Researcher: The target is the biotin carboxyl carrier protein of acetyl-CoA carboxylase from Clostridia, possibly just one domain of it, and the binder is a nanobody.

Target: MDINDIYRIIDKFDASGCSELNLEMNGVCLGLKKTMHEAKCDVPVKKDNVRINTEQEQTVTTIQDVQPQSDEHIKEIKAPLVGTFYTAAGPDEEPFVKPGQSVHAGDVIGIIEAMKLMNEVTADCDGTVKEVAAENGTMVEYGQPLVILN

Starting design: QVQLVESGGGLVQAGGSLRLSCAASGSPSYGDIMGWYRQAPGKERELVAAITFLGSTEYADSVKGRFTISRDNAKNTVYLQMNSLKPEDTAVYYCNFERRIFENKRFLGEDYWGKGTPVTVSS

Structure prediction before any mutation:
């Protein structure tokens, strides 16, 4: 097993949605763990249930009353890196997505150019585009909202 | 359909210079990669140099420091300046255009090759 095989395992683990992988092969032990954050593409149920006992704070659920809305499923696709954001595949091309358009997980919604390399930005969940929050050809920061979904 | 128009090449003595050009038709894409591969008789085709639309370059080790790739995005044309040519640079040089097309919400790759430009470097 060489280092490239390890990279492929890590990549598959990261893509698989599993929270833990343990592998033992040829005297090599590889243990991978990740914490799944709520609101990946779905309702943030406060699924940290241990936090439910901290939900003692629930008595302060007045916050929930202000939350709103049937639209609690608003989601943002954020910049995974710093760079120049493009809304289209080329300078003469139509935008990847427009307000009102449906998207699915894996769909390309934009490109970030960093260090002269093109990086595709894909939707991490399904939704309908509410807004393209970043302008074509502008610098975006890590974590900056690019596309807002309903 | 993309068409590639290659020019340059020919016979040159060792130490000399040549400049190849390759113009591509069609609209450019940010994901496009253009460049040259070469194939000497009896050998496999190998990368010489490539450049992205955004300006990132890659060179084969055997040509680093002697060859320079550049592009003119307005003309969708790439240039390979070949200096300090050696007999081992003798080959047919093929323009390559790796076009990325956005269709059905995904990028799809298309790969276009020129007809080839003979380059002969005499000792």
């Amino acid at each position: 097993m060489d280092i490239n095989d390890i990279y492929r395992i890590i990549d598959k683990f990261d893509a698989s949605g599993c929270s833990e992988l343990n592998l033992e092969m040829n005297g090599v032990c590889l243990g991978l763990k990740k914490t799944m954050h709520e609101a990946k593409c779905d309702v943030p149920v406060k699924k940290d249930n241990v936090r439910i006992n901290t939900e003692q704070e629930q008595t302060v659920t007045t916050i929930q009353d202000v939350q709103p809305q049937s639209d609690e499923h608003i989601k943002e696709i954020k910049a995974p890196l710093v760079g120049t954001f493009y809304t289209a595949a080329g300078p003469d091309e139509e935008p990847f997505v427009k307000p009102g358009q449906s998207v699915h997980a894996g769909d390309v919604i934009g490109i970030i150019e960093a260090m002269k390399l093109m990086n595709e930005v894909t939707a991490d969940c399904d939704g309908t585009v509410k807004e393209v929050a970043a302008e074509n050809g502008t610098m975006v920061e890590y974590g900056q909202p690019l596309v807002i979904l309903n | 359909q993309v068409q590639l128009v290659e020019s340059g090449g020919g016979l040159v003595q060792a130490g000399g210079s040549l400049r190849l050009s390759c113009a591509a038709s069609g609209s450019p894409s940010y994901g496009d990669i253009m460049g040259w591969y070469r194939q000497a008789p009896g050998k496999e085709r190998e990368l010489v140099a490539a450049i992205t639309f955004l300006g990132s370059t890659e060179y084969a080790d055997s040509v680093k420091g002697r060859f320079t790739i550049s592009r003119d995005n307005a003309k969708n044309t790439v240039y390979l300046q070949m200096n300090s040519l050696k007999p081992e640079d003798t080959a047919v040089y093929y323009c390559n255009f790796e076009r990325r097309i956005f269709e059905n919400k995904r990028f799809l790759g298309e790969d276009y090759w020129g007809k080839g430009t003979p380059v002969t470097v005499s000792s």

With each chain numbered sequentially, how does the starting design sit?

Modeller: Every structure and every verdict on binding here comes from a computed assessment of the interface, with nothing measured. In the binder's CDR1 loop, Y30 lies against target Y86, I111 and the stretch from A88 to P91. In CDR2, L54 meets target E113, K116 and M118. In CDR3, F102 and F107 cover a hydrophobic patch around target F96 and V108, while R100 and K105 form salt bridges with target E120 and D107, respectively.

Researcher: What does R100->P in CDR3 do?

Modeller: Predicted affinity decreases, so R100 stays. The arginine pairs with target E120, whereas the proline variant has no reliable pose. Proline removes the charge and restricts the backbone, and either could be responsible.

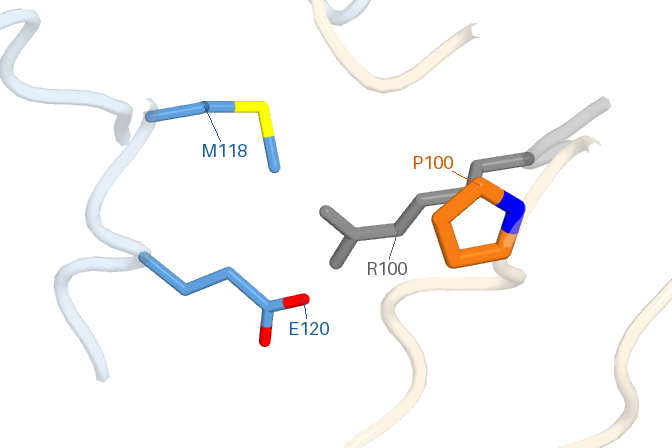
R100->P laid onto the earlier pose near target M118 and E120, with the old side chain gray, the new one orange and target residues blue. Each close-up shows one of several predicted models, with close polar atoms joined by dashes; some don't hold up in repeat predictions, and the text doesn't count them.

Researcher: And Y30->W in CDR1?

Modeller: That swap is predicted to be harmful and is dropped. Tyrosine nestles between target Y86, P91 and I111, its backbone hydrogen-bonded to that of A89. With tryptophan, the binder cannot be placed with confidence, perhaps because the larger ring does not fit there.

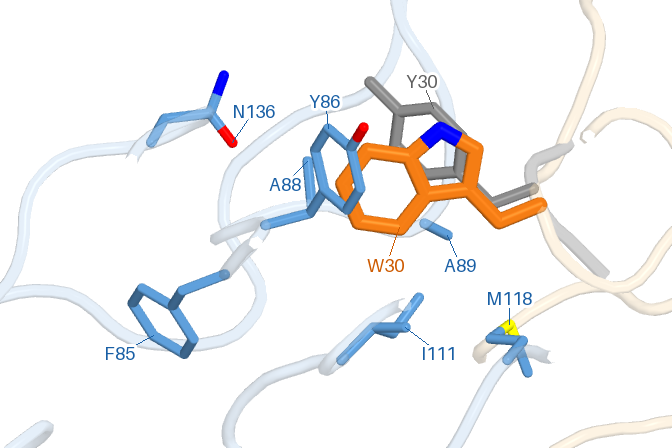
Y30->W laid onto the earlier pose, with target residues including Y86, A88, A89 and I111.

Researcher: What about L54->F in CDR2?

Modeller: Predicted affinity increases, making this the best design so far. Phenylalanine keeps leucine's contacts with target E113, K116 and M118 and also reaches Y86. A flat, nonpolar ring plausibly suits those aromatic and methionine neighbours. The pose shifts too, bringing binder F102 against target A89 and binder F107 against target M118.

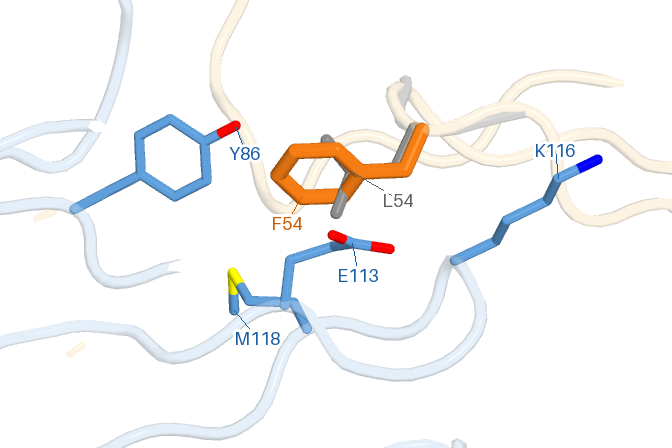
L54->F among target Y86, E113, K116 and M118, with the old binder laid onto the new pose.

Researcher: With F54 in place, how does the neighbouring G55->Y fare?

Modeller: It is predicted to be harmless, but brings no gain and is not kept. Although the binder shifts, tyrosine only grazes target K116, as glycine does.

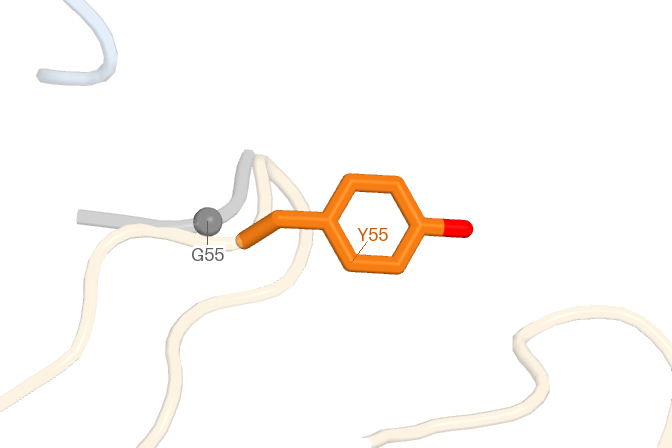
G55->Y, with no target residue close enough to be drawn.

Researcher: What happens with F54->P?

Modeller: Predicted affinity decreases sharply, so F54 remains. Proline gives up the ring's packing and merely brushes target Y86. The binder moves, and despite some new contacts, its Y30 leaves target I111 and its K105 loses a backbone hydrogen bond to target V108. The damage seems to spread well beyond CDR2.

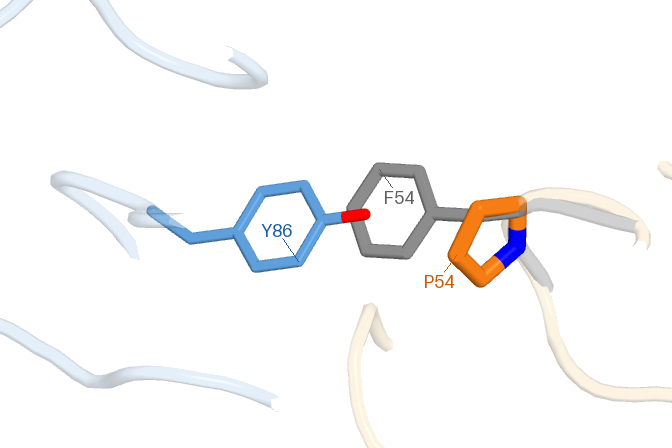
F54->P beside target Y86, with the old binder laid onto the new pose.

Researcher: And F54->Y?

Modeller: This is predicted to be very harmful and is discarded. Phenylalanine sits among target Y86, E113, K116 and M118, but the tyrosine variant yields no dependable pose. The added hydroxyl may be crowded or costly to bury.

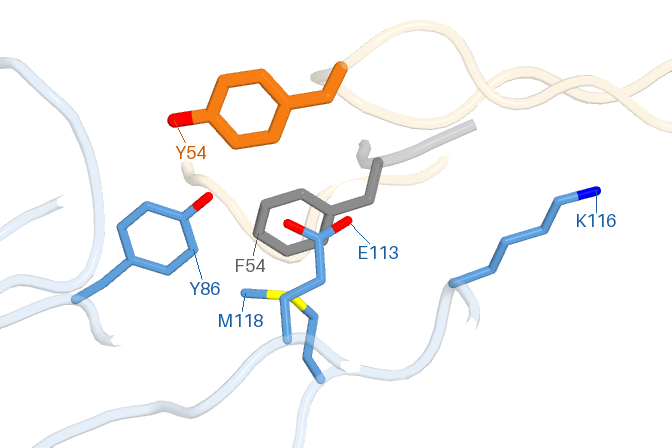
F54->Y with target Y86, E113, K116 and M118.

Researcher: Back in CDR1, what does G31->N do?

Modeller: It causes a large decrease in predicted affinity, so glycine stays. G31 lies just within reach of target A89 and M118, and with asparagine the binder's placement becomes uncertain. There may be no room for a side chain, or the loop may need a backbone shape that favors glycine.

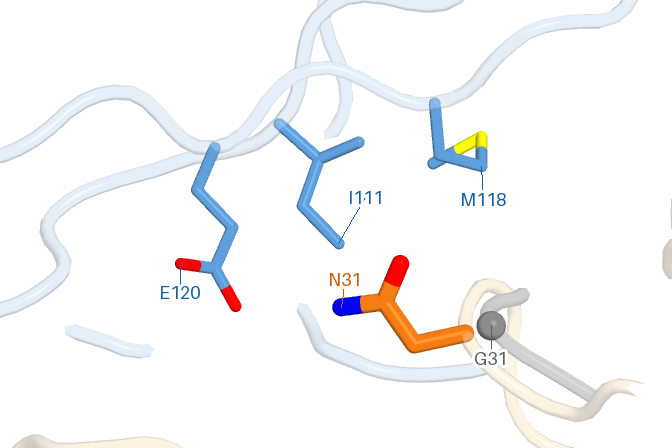
G31->N with target I111, M118 and E120.

Researcher: How about S56->Y in CDR2?

Modeller: The swap is predicted to be helpful and joins F54 in the best design so far. Serine rests against target K116, while tyrosine, in a shifted pose, extends to L117 as well. Its ring probably offers more surface to the leucine and to the nonpolar stem of the lysine.

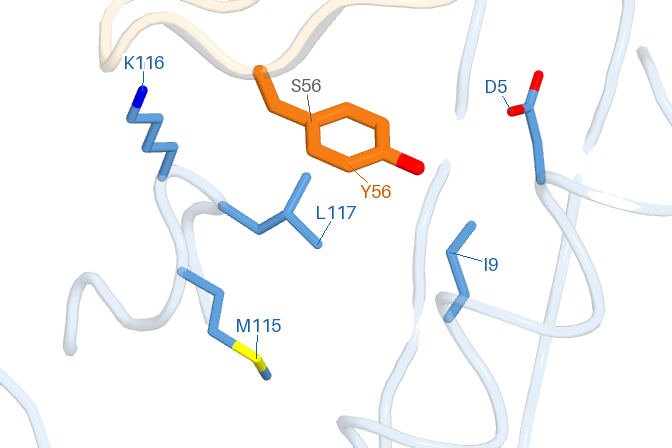
S56->Y with target D5, I9, M115, K116 and L117, the old binder laid onto the new pose.

Researcher: On that design, what comes of G55->W?

Modeller: Predicted affinity decreases, and G55 is retained. Both residues only skim target K116, so the contacts do not explain the loss.

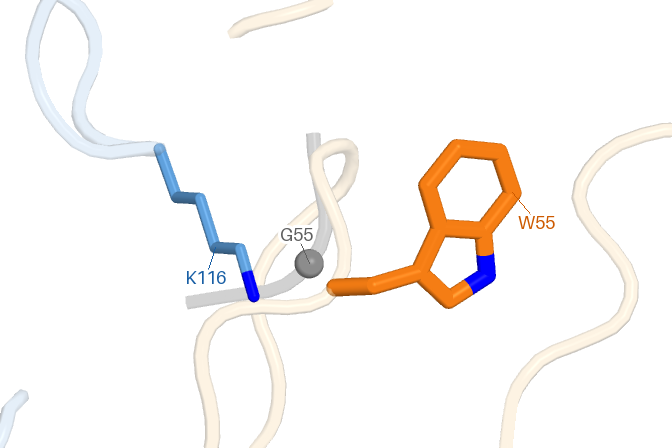
G55->W beside target K116.

Researcher: And T52->V, in the same loop?

Modeller: Predicted affinity is about the same, and T52 stays. Threonine hydrogen-bonds to the backbone of target K116. Valine has a similar shape without the hydroxyl, and leans on target L117 as the pose shifts. The nonpolar contact may compensate for the lost bond.

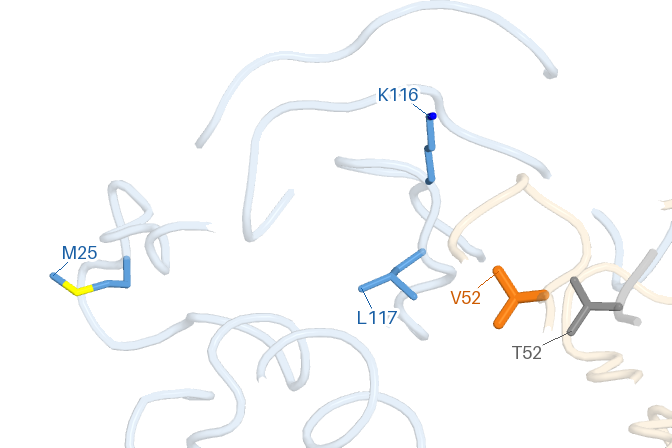
T52->V with target M25, K116 and L117.

Researcher: What if F54->Y comes together with Y59->D in CDR2?

Modeller: The pair is predicted to be very harmful, and neither is kept. Y54 retains the contacts with target Y86, E113 and K116 and adds M118, while binder position 59 has no stable contact before or after, so the contacts offer no explanation. The earlier result for F54->Y alone makes it the likelier cause, though Y59->D may contribute.

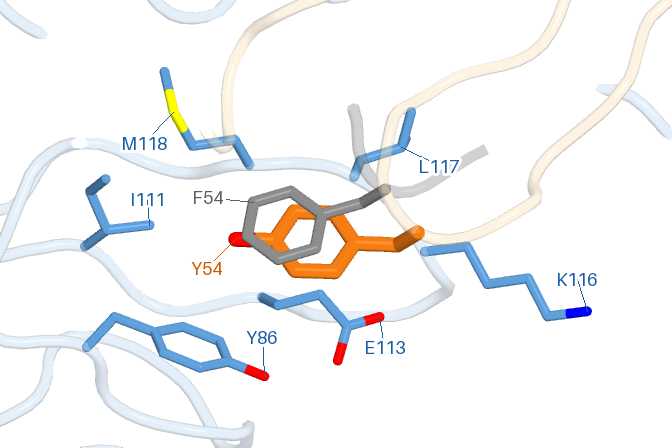
F54->Y with target Y86, I111, E113, K116, L117 and M118.

Researcher: In CDR3, how does F107->V fare?

Modeller: Predicted affinity decreases, so the variant is set aside. Phenylalanine spans target A89, F96, V108, I111, M118 and E120, of which valine keeps only E120. The pose shifts and binder R100 meets target M118, but valine appears too short to cover the hydrophobic patch.

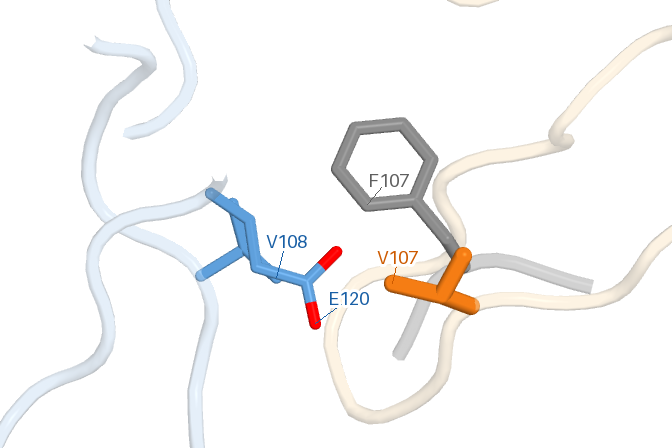
F107->V near target V108 and E120, with the old binder laid onto the new pose.

Researcher: And K105->R together with F107->L, both in CDR3?

Modeller: Together they increase predicted affinity, and both enter the best design so far. Leucine still reaches target F96, V108, I111 and E120, though no longer A89 or M118. Arginine keeps the contact with target D107 and the backbone hydrogen bond with V108, but loses lysine's bond to S102. Elsewhere, binder S29 loses its bond to target A89, and binder F102 leaves target V108. Leucine's greater reach may be why it is tolerated better than valine, but these losses do not explain a gain, and neither swap can take the credit alone.

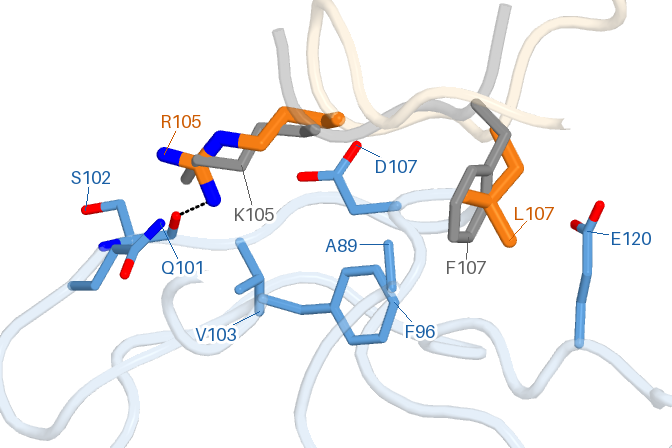
K105->R and F107->L with target residues including A89, F96, S102, D107 and E120.

Researcher: From there, what do P28->T in CDR1 and E103->R in CDR3 do?

Modeller: They leave predicted affinity roughly unchanged and are not carried forward. Like proline, threonine only brushes target G90 and P91, now also E93, and neither residue at binder position 103 holds a contact. Binder S27 and S29 gain hydrogen bonds to target E93 and A89, while binder R106 stops resting on target G106. The new bonds may do little more than replace bonds to water.

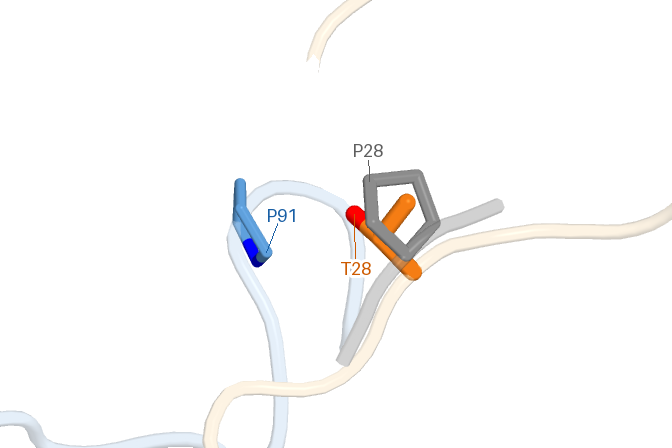
P28->T beside target P91.

Researcher: Suppose P28->T is paired with L108->Y in CDR3 instead?

Modeller: That combination is predicted to be harmless, with no gain to keep. T28 again sits at the fringe, and binder position 108 has no lasting contact either way. Binder S29 regains its bond to target A89, while binder L107 slips off target I111.

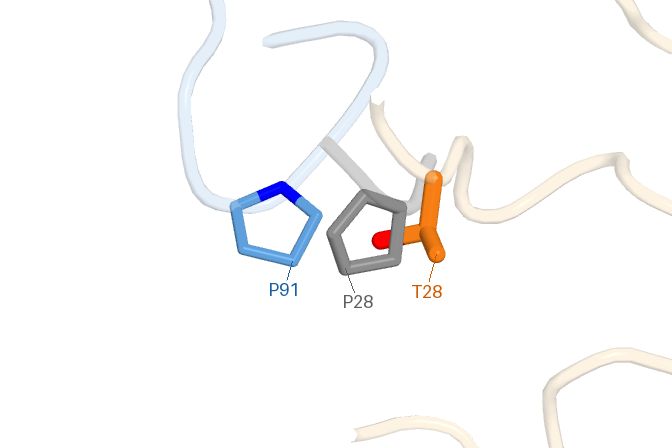
P28->T with target P91.

Researcher: And L108->Y alone?

Modeller: Predicted affinity holds level, so the leucine stays. Neither side chain engages the target consistently. The bond from binder S29 to target A89 returns here too, so it does not require T28 and seems to count for little.

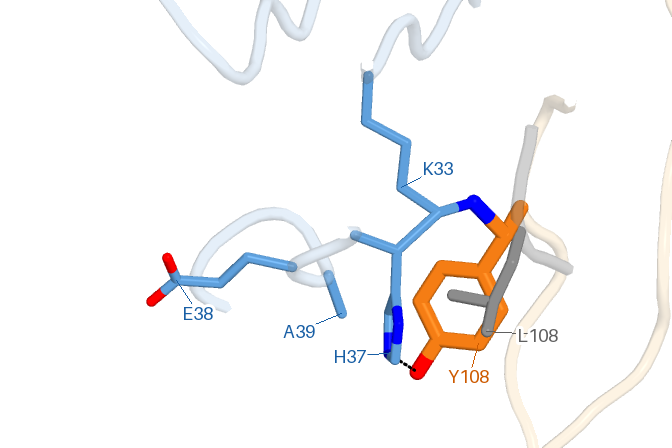
L108->Y with target K33, H37, E38 and A39, the old binder laid onto the new pose.

Researcher: What does A50->K in CDR2 do?

Modeller: It is predicted to be neutral and is not adopted. Alanine makes only glancing contact with target I3, and lysine finds no regular partner, so there is apparently little to lose or gain.

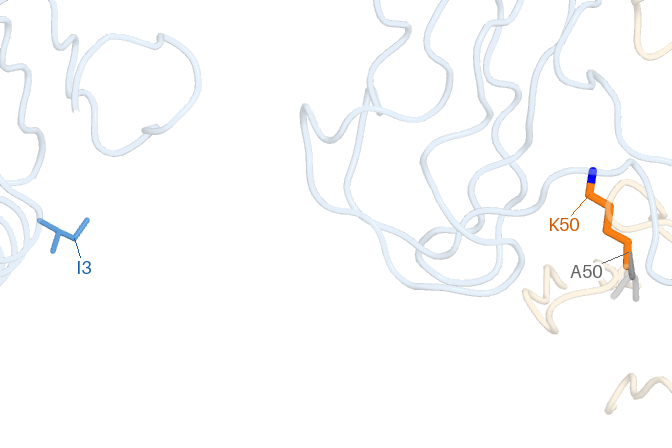
A50->K near target I3.

Researcher: How about I33->R in CDR1 with G55->D in CDR2?

Modeller: Predicted affinity hardly moves, and neither swap is kept. Arginine gives up isoleucine's contact with target Y7, aspartate stays at the edge of target K116, and binder T52 loses its hydrogen bond to that residue's backbone. Those interactions look dispensable, although the swaps could be offsetting each other.

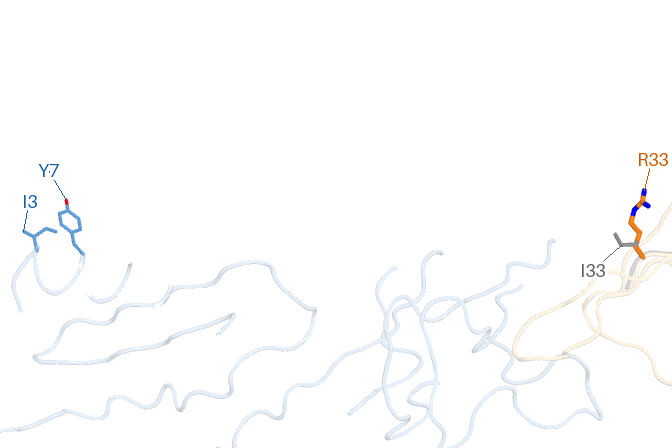
I33->R with target I3 and Y7.

Researcher: Which design is best overall?

Modeller: The one carrying L54->F, S56->Y, K105->R and F107->L. Its predicted affinity is far higher than the starting design's, and its modelled interface is moderately confident.

Final design: QVQLVESGGGLVQAGGSLRLSCAASGSPSYGDIMGWYRQAPGKERELVAAITFFGYTEYADSVKGRFTISRDNAKNTVYLQMNSLKPEDTAVYYCNFERRIFENRRLLGEDYWGKGTPVTVSS

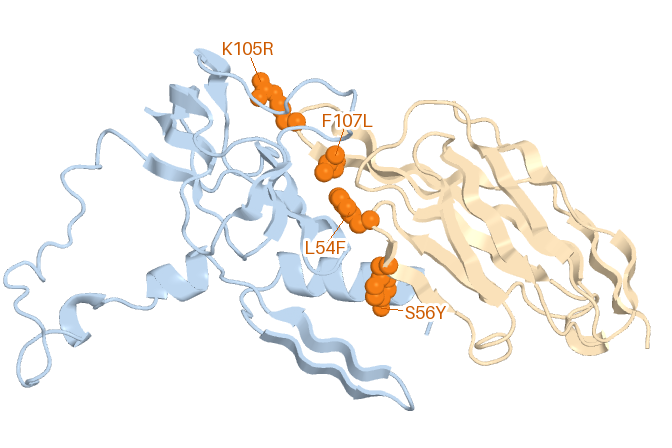
The whole final complex, with the target pale blue, the binder pale orange and the side chains that differ from the start as orange spheres.

Researcher: So what does this target want from a binder?

Modeller: The predictions favor well-fitted, largely nonpolar contacts from all three loops. On the binder, that means tyrosine at 30 against target Y86 and A88 to P91, phenylalanine at 54 between target Y86, K116 and M118, and tyrosine at 56 along target K116 and L117. Binder position 107 needs a hydrophobic side chain long enough to reach target F96, V108 and I111, with leucine doing best in the company of arginine at 105. Arginine at 100 supplies a charged partner for target E120.

The predictions disfavor proline at binder positions 54 and 100, tyrosine at 54, tryptophan at 30 or 55, asparagine in place of G31, and valine at 107. The swaps tried at 28, 33, 50, 52, 103 and 108 make little difference, some of them seen only in pairs. At the central positions the modelled fit is exacting, and even one extra hydroxyl can be too much.